Scientist: How does a nanobody grip a site that mixes polar and greasy chemistry? On this target, methylated-DNA--[protein]-cysteine S-methyltransferase, a helix rich in glutamate and glutamine lies beside loops bearing proline and other nonpolar residues.

The target is: MALTEFQQLVYEKTQEIPRGMVSTYKEIAAAIGRPKAVRAVGSALNKNPTPIAVPCHRVVRSDLSLGGFSKGVEMKKRLLESEGVIIVGNRVKARVYRF

The starting nanobody is: QVQLQESGGGLVQAGGSLRLSCAASERDVYIPAMGWFRQGPGKEREFAAAIKGVRGTTYYADSVKGRFTISRDNDKNTVYLQMNSLKPDDTAVYYCAARIFYDRDGYVDESKYNYWGQGTQVTVSS

The two are predicted to dock like this:
Amino acid sequence: MALTEFQQLVYEKTQEIPRGMVSTYKEIAAAIGRPKAVRAVGSALNKNPTPIAVPCHRVVRSDLSLGGFSKGVEMKKRLLESEGVIIVGNRVKARVYRF
Amino acid sequence: QVQLQESGGGLVQAGGSLRLSCAASERDVYIPAMGWFRQGPGKEREFAAAIKGVRGTTYYADSVKGRFTISRDNDKNTVYLQMNSLKPDDTAVYYCAARIFYDRDGYVDESKYNYWGQGTQVTVSS
């Protein structure tokens, strides 16, 4: 299935998040000019067909809680930790990458 | 895994035009950048043109600026190279390339491209 323009914008912004950092669904929604579309951003990232190339695991909730991940929260935590992100409980200890 | 298929090459008189196409087989993969490189007889492969992002920012080698136009259909993951005012020096094998990983810069650097087509011959006769 071809990607929609909305999906492409979401994946493009998600790719800009450096290894070792995180951003939020809200930050991505704002960056693509759709600030009210926070839930739609989450849906697009959940449907991400290429998790390695589009690092959706680097996207967390505004309160820095991990949120969901298509491969499960434990895998999301493991990927983030392998990138040097400190996680305490269910929250990342990181500055949010701003676009 | 992305497979690239070029088409549109051939023989053309100097001053003529050709349009190259390159389709990525995977339609559900976001491809941040696609481009064209070329290798003329006895020369090293060199950058010709690239297009980046959903908005389609374009980059050109100085040798082709004003004569070549790159464009992309994001819905089809297909890139085009419109080549006008062709010269004998444009004779080359033209390779389509794609990168699926983000890099802010380096669009002229062939080492940053993950996938390559097999190339299509363009021959410009004088």
């Amino acid at each position: 299935m071809a990607l929609t323009e909305f999906q492409q914008l979401v994946y493009e912004k998600t790719q800009e998040i450096p290894r070792g950092m995180v951003s939020t669904y809200k930050e991505i929604a704002a960056a693509i000019g759709r600030p009210k579309a926070v839930r739609a951003v989450g849906s697009a990232l959940n449907k991400n067909p290429t998790p390695i190339a589009v690092p959706c695991h680097r996207v967390v909730r505004s309160d820095l809680s991990l949120g969901g991940f298509s491969k499960g929260v434990e895998m999301k935590k493991r990927l983030l930790e392998s990138e040097g992100v400190i996680i305490v409980g269910n929250r990342v200890k990181a500055r949010v990458y701003r676009f | 895994q992305v497979q690239l298929q070029e088409s549109g090459g051939g023989l053309v008189q100097a001053g003529g035009s050709l349009r190259l196409s390159c389709a990525a087989s995977e339609r559900d993969v976001y491809i941040p950048a696609m481009g064209w490189f070329r290798q003329g007889p006895g020369k090293e492969r060199e950058f010709a043109a690239a297009i980046k992002g959903v908005r389609g920012t374009t980059y050109y080698a100085d040798s082709v600026k004003g004569r070549f136009t790159i464009s992309r259909d994001n819905d089809k993951n297909t890139v085009y190279l419109q080549m006008n005012s062709l010269k004998p020096d444009d004779t080359a094998v033209y390779y389509c390339a794609a990168r699926i990983f983000y890099d802010r810069d380096g669009y002229v650097d062939e080492s940053k491209y993950n996938y390559w087509g097999q190339g299509t011959q363009v021959t410009v006769s004088s």

Colleague: It has to satisfy polar groups while covering nonpolar surface. Every structure and outcome here is computed, and none is measured. Numbering runs sequentially along each chain, without an antibody scheme.

Scientist: The first trial changes the binder's D to L at position 28 in CDR1 and R to F at position 104 in CDR3. D28 grazes target M1, L3 and P49, and R104 grazes target Y97. Does predicted binding go up, down or stay flat?

Colleague: Down, sharply, with no reliable pose. Both mutations trade charge for grease, and either could be responsible.

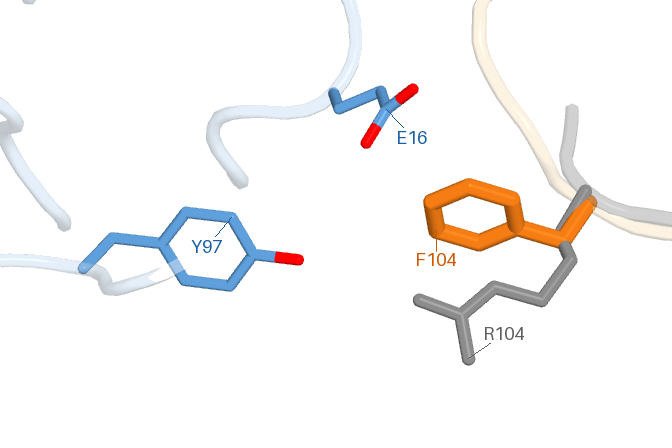
R to F at position 104 near target E16 and Y97, overlaid on the earlier pose, with the old side chain gray, the new orange and target residues blue. Throughout, dashed lines are the polar contacts of just the one model drawn; the text goes by what most predictions agree on, which may be fewer bonds.

Scientist: Take V to Q at position 29 and Y to P at position 102. V29 rests on target T50, and Y102 on target Q15 and E16. Is modelled association disrupted?

Colleague: Yes. Q29 only brushes target L3 and T50, and P102 keeps Q15 alone. Binder Y30 loses its hydrogen bond to target E12, and binder I100 leaves target A53. Proline may distort CDR3, though the mutations aren't separated.

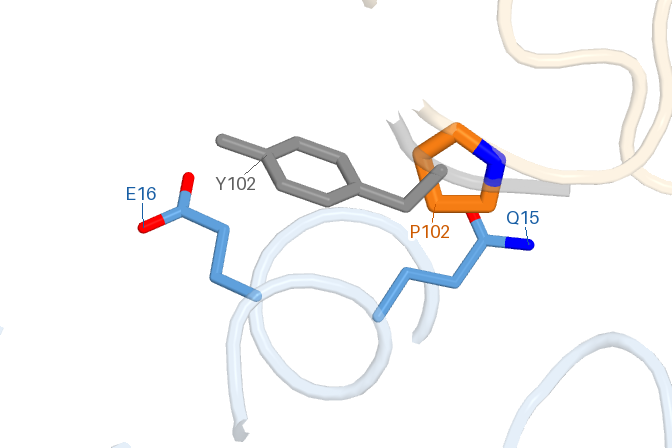
Y to P at position 102, with target Q15 and E16.

Scientist: At those same positions, is V to W at 29 with Y to R at 102 predicted to bind more strongly than the running best?

Colleague: Yes, and it becomes the running best. W29 covers target P49 as well as T50, R102 keeps Q15 and E16, and binder D28 settles against P49. Tryptophan plausibly suits the proline ring, and arginine the acidic helix, but neither earns sole credit.

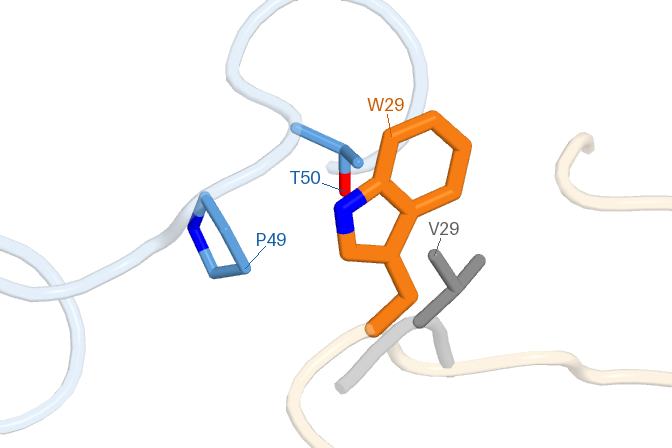
V to W at position 29, with target P49 and T50.

Scientist: How does D to N at position 28, now against target P49, affect the computed favourability of binding?

Colleague: It is essentially unaffected, so D28 stays. N28 only skims target M1, L3 and P49. The negative charge seems dispensable.

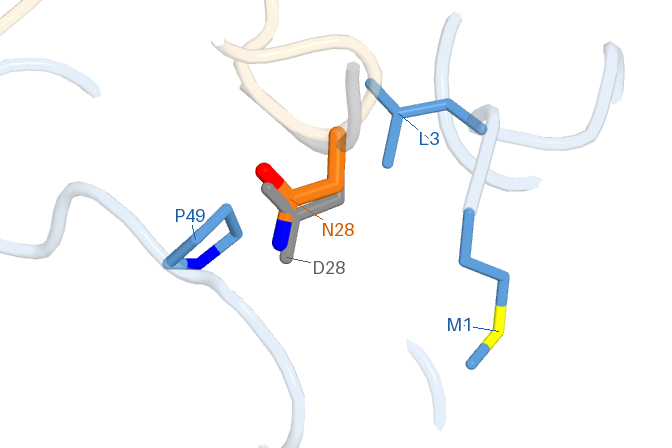
D to N at position 28, with target M1, L3 and P49.

Scientist: In CDR2, V54 nestles against target Q8, L9 and E12, with a backbone hydrogen bond to E12. Which way does V to I at position 54 move predicted binding?

Colleague: Far down, leaving no trustworthy pose. The fit may be too snug for an extra carbon.

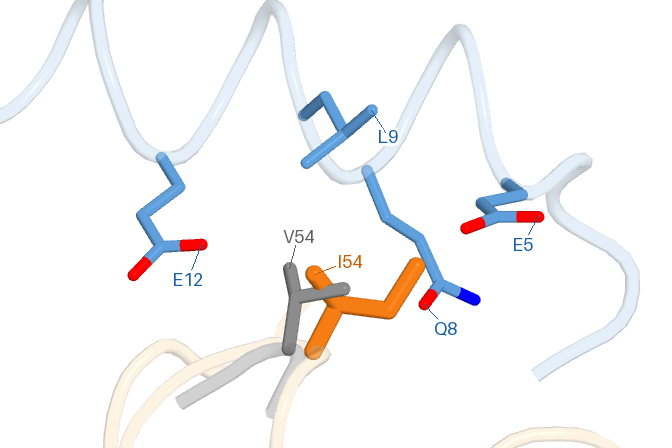
V to I at position 54, with target E5, Q8, L9 and E12.

Scientist: Its neighbour R55 has no steady target contact. Does R to S at position 55 disrupt modelled association?

Colleague: Yes, severely, and no dependable pose emerges. Contacts don't explain it. Arginine might support CDR2 or attract the acidic helix from a distance.

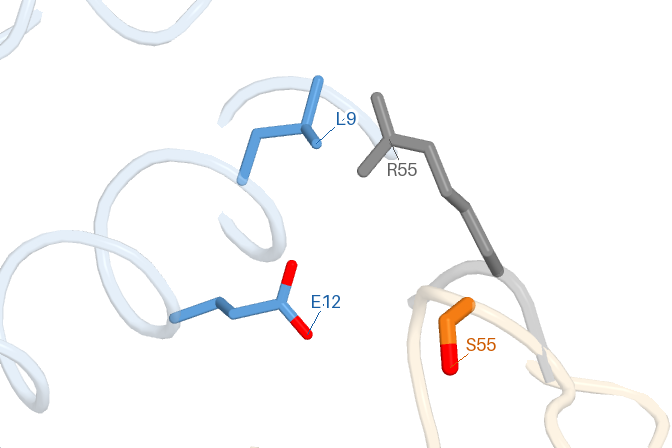
R to S at position 55, overlaid on the earlier pose, with target L9 and E12.

Scientist: Consider D to W at position 28, beside target P49, with F to M at position 101, which lies on target I52 and A53. A stronger predicted binder?

Colleague: No, far weaker, with no convincing placement. Tryptophan could crowd CDR1, or methionine could be a poor substitute for a flat ring.

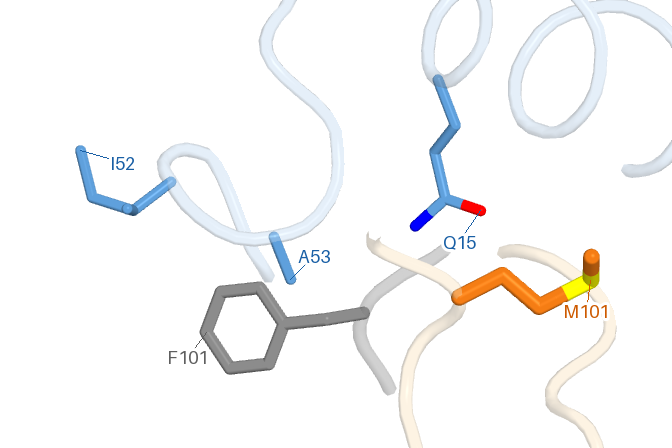
F to M at position 101, overlaid on the earlier pose, with target Q15, I52 and A53.

Scientist: Now D to N at position 28, against target P49, comes with I to L at position 31, which has no steady target contact. What happens to computed favourability?

Colleague: It goes up, and both mutations are kept. N28 rests on P49, while L31 still makes no lasting contact. Binder K76 gains target Q8 and binder I100 gains target T50, though binder F101 loses I52. Since N28 alone changes little, L31 probably matters, perhaps by reshaping CDR1 together with it.

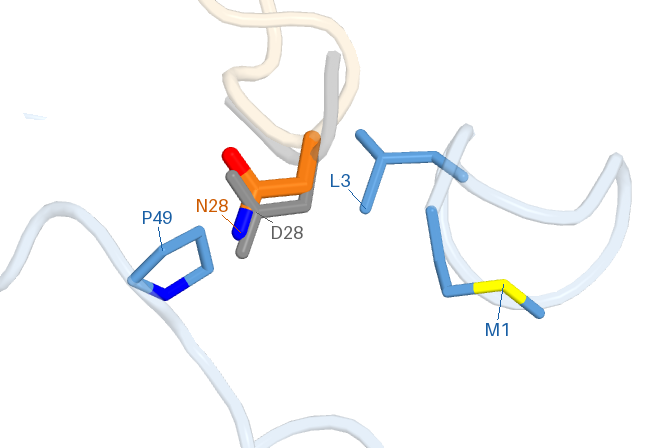
D to N at position 28, with target M1, L3 and P49.

Scientist: Next is M to S at position 34, in CDR1 without steady target contact, and R to Y at position 102, against target Q15 and E16. Up, down or flat in the prediction?

Colleague: Down. Y102 touches the same pair and S34 stays uninvolved, but the binder's framework loses D75's contact with target A2 and K76's with Q8. Lost charge or looser internal packing could be the cause.

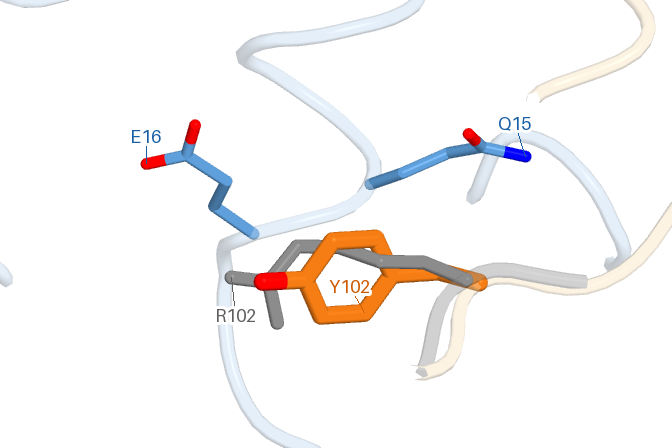
R to Y at position 102, with target Q15 and E16.

Scientist: R99 in CDR3 has no steady target contact either. Does R to Q at position 99 disrupt modelled association?

Colleague: No, it promotes it, giving a new running best. Q99 makes no stable contact, and binder K76 leaves target Q8, so contacts don't explain the gain. A neutral residue may suit the loop's conformation.

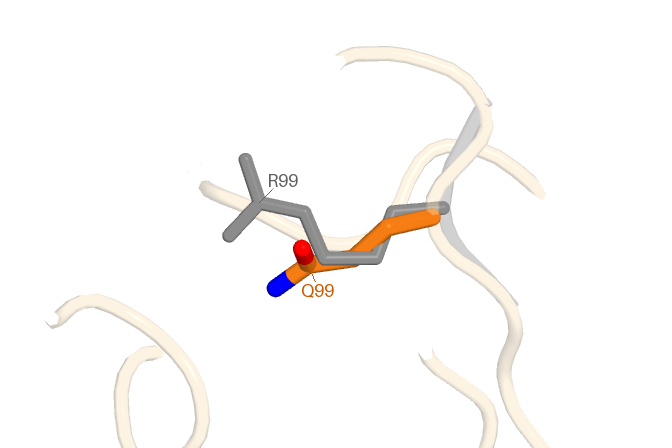
R to Q at position 99, with no target residue close enough to draw.

Scientist: Take P to G at position 32, which grazes target Q15, and F to D at position 101, which sits on target A53. Is that predicted to be stronger?

Colleague: No, much weaker, and the pose is unresolved. Glycine may loosen CDR1, and aspartate would put charge against a nonpolar patch.

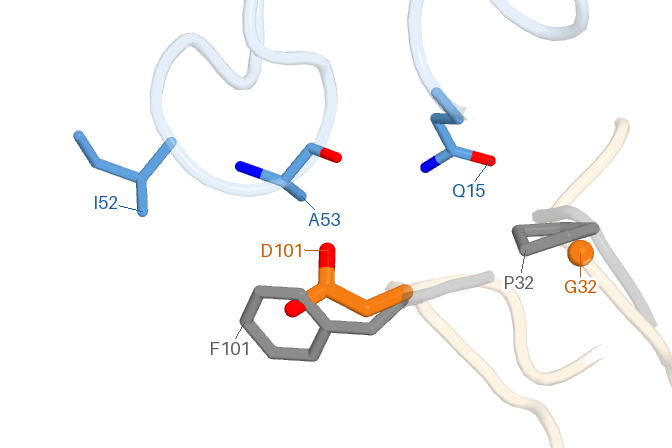
F to D at position 101 and P to G at position 32, overlaid on the earlier pose, with target Q15, I52 and A53.

Scientist: Y30 spans target Q8, Y11, E12 and Q15 and hydrogen-bonds to E12, which binder G53 just brushes. How do Y to S at position 30 and G to R at position 53 affect computed favourability?

Colleague: It falls steeply, with no credible pose. Serine probably cannot replace the ring's broad contact, and arginine may not fit the glycine's place.

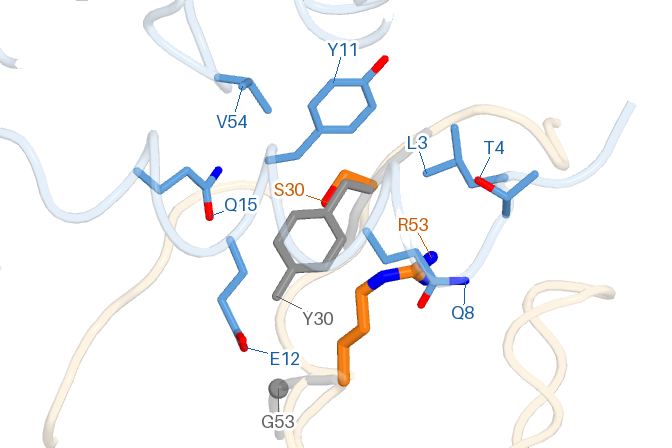
Y to S at position 30 and G to R at position 53, overlaid on the earlier pose, with target residues including Q8, Y11, E12 and Q15.

Scientist: And F to L at position 101 alone, on target A53? Which way does predicted binding go?

Colleague: Down. L101 still touches A53, so being hydrophobic seems insufficient. The ring's size or flatness probably helps.

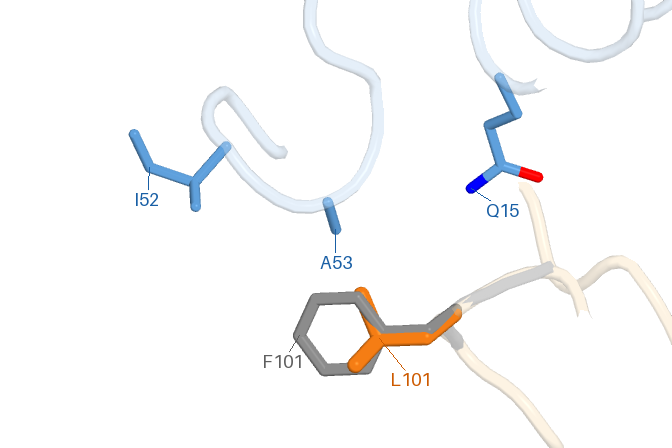
F to L at position 101, with target Q15, I52 and A53.

Scientist: Does Y to L at position 30, where tyrosine lies along the target helix and bonds to E12, disrupt modelled association?

Colleague: Yes, badly, leaving no reliable pose. This isolates Y30's importance. Leucine lacks both ring and hydroxyl, and either may be needed.

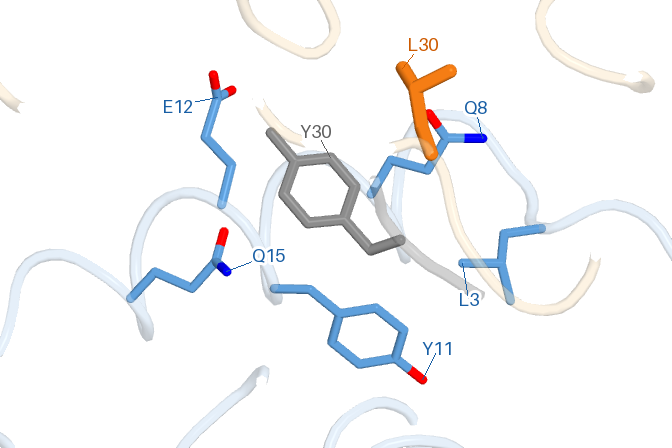
Y to L at position 30, with target L3, Q8, Y11, E12 and Q15.

Scientist: Pair R to Y at position 102, on target Q15 and E16, with K to L at position 112, in CDR3 without steady target contact. Stronger in the prediction?

Colleague: No, weaker. Y102 keeps both neighbours, L112 gains no contact, and binder D75 loses target A2. Both returns to tyrosine fare worse, suggesting that arginine suits E16, although each comes with another mutation.

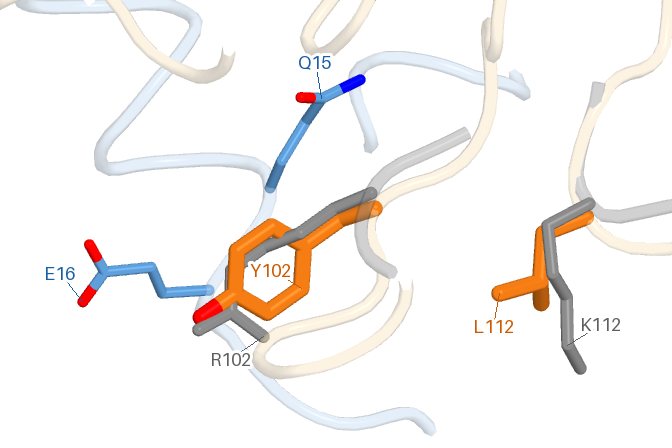
R to Y at position 102, with target Q15 and E16.

Scientist: How does N to A at position 28, against target P49, affect computed favourability?

Colleague: It drops greatly. A28 only skims target M1, L3 and P49, and binder D75 loses target A2. Since aspartate and asparagine both serve, a small polar group may hold CDR1 in shape.

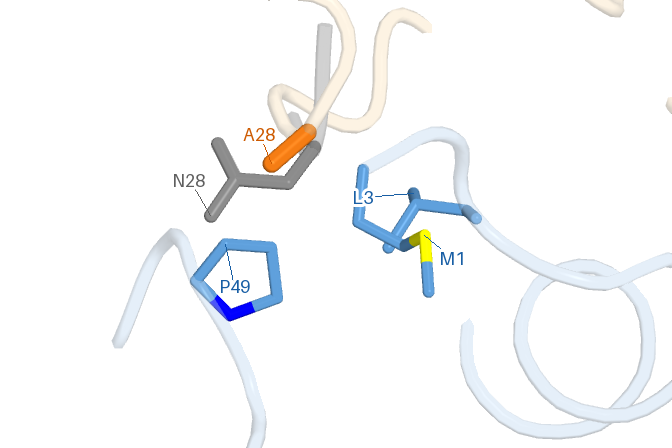
N to A at position 28, with target M1, L3 and P49.

Scientist: Which design is best overall?

Colleague: The one carrying N28, W29, L31, Q99 and R102. It is predicted to bind far better than the start, with a confidently modelled interface.

Its sequence is: QVQLQESGGGLVQAGGSLRLSCAASERNWYLPAMGWFRQGPGKEREFAAAIKGVRGTTYYADSVKGRFTISRDNDKNTVYLQMNSLKPDDTAVYYCAAQIFRDRDGYVDESKYNYWGQGTQVTVSS

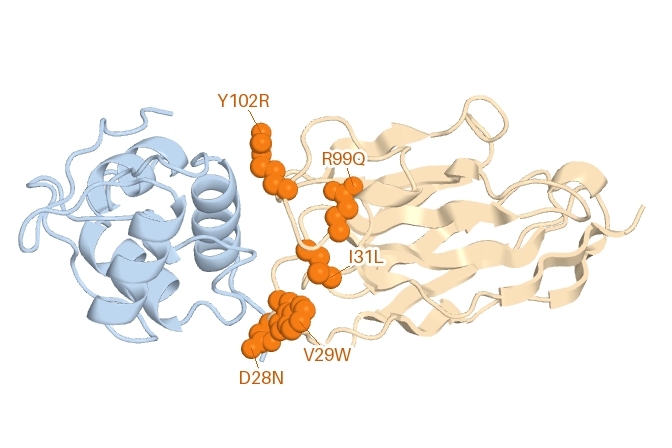
The final complex, with the target pale blue, the binder pale orange and side chains that differ from the start as orange spheres.

Scientist: What does this target want from a binder?

Colleague: Along the target helix, the predictions favour tyrosine at binder position 30 and a compact valine at 54, both hydrogen-bonded to target E12, and probably arginine at 102 beside E16. Binder I100 supplies a backbone bond to target Q15, though it is never varied. On the target's loops, they favour a small polar residue at 28 and probably tryptophan at 29, both against P49, with phenylalanine at 101 on A53. Without direct contact, L31, R55 and Q99 also appear to help. The predictions argue against enlarging V54, replacing the rings at 30 or 101, putting nonpolar residues at 28, or assuming that a residue with no target contact is free to change.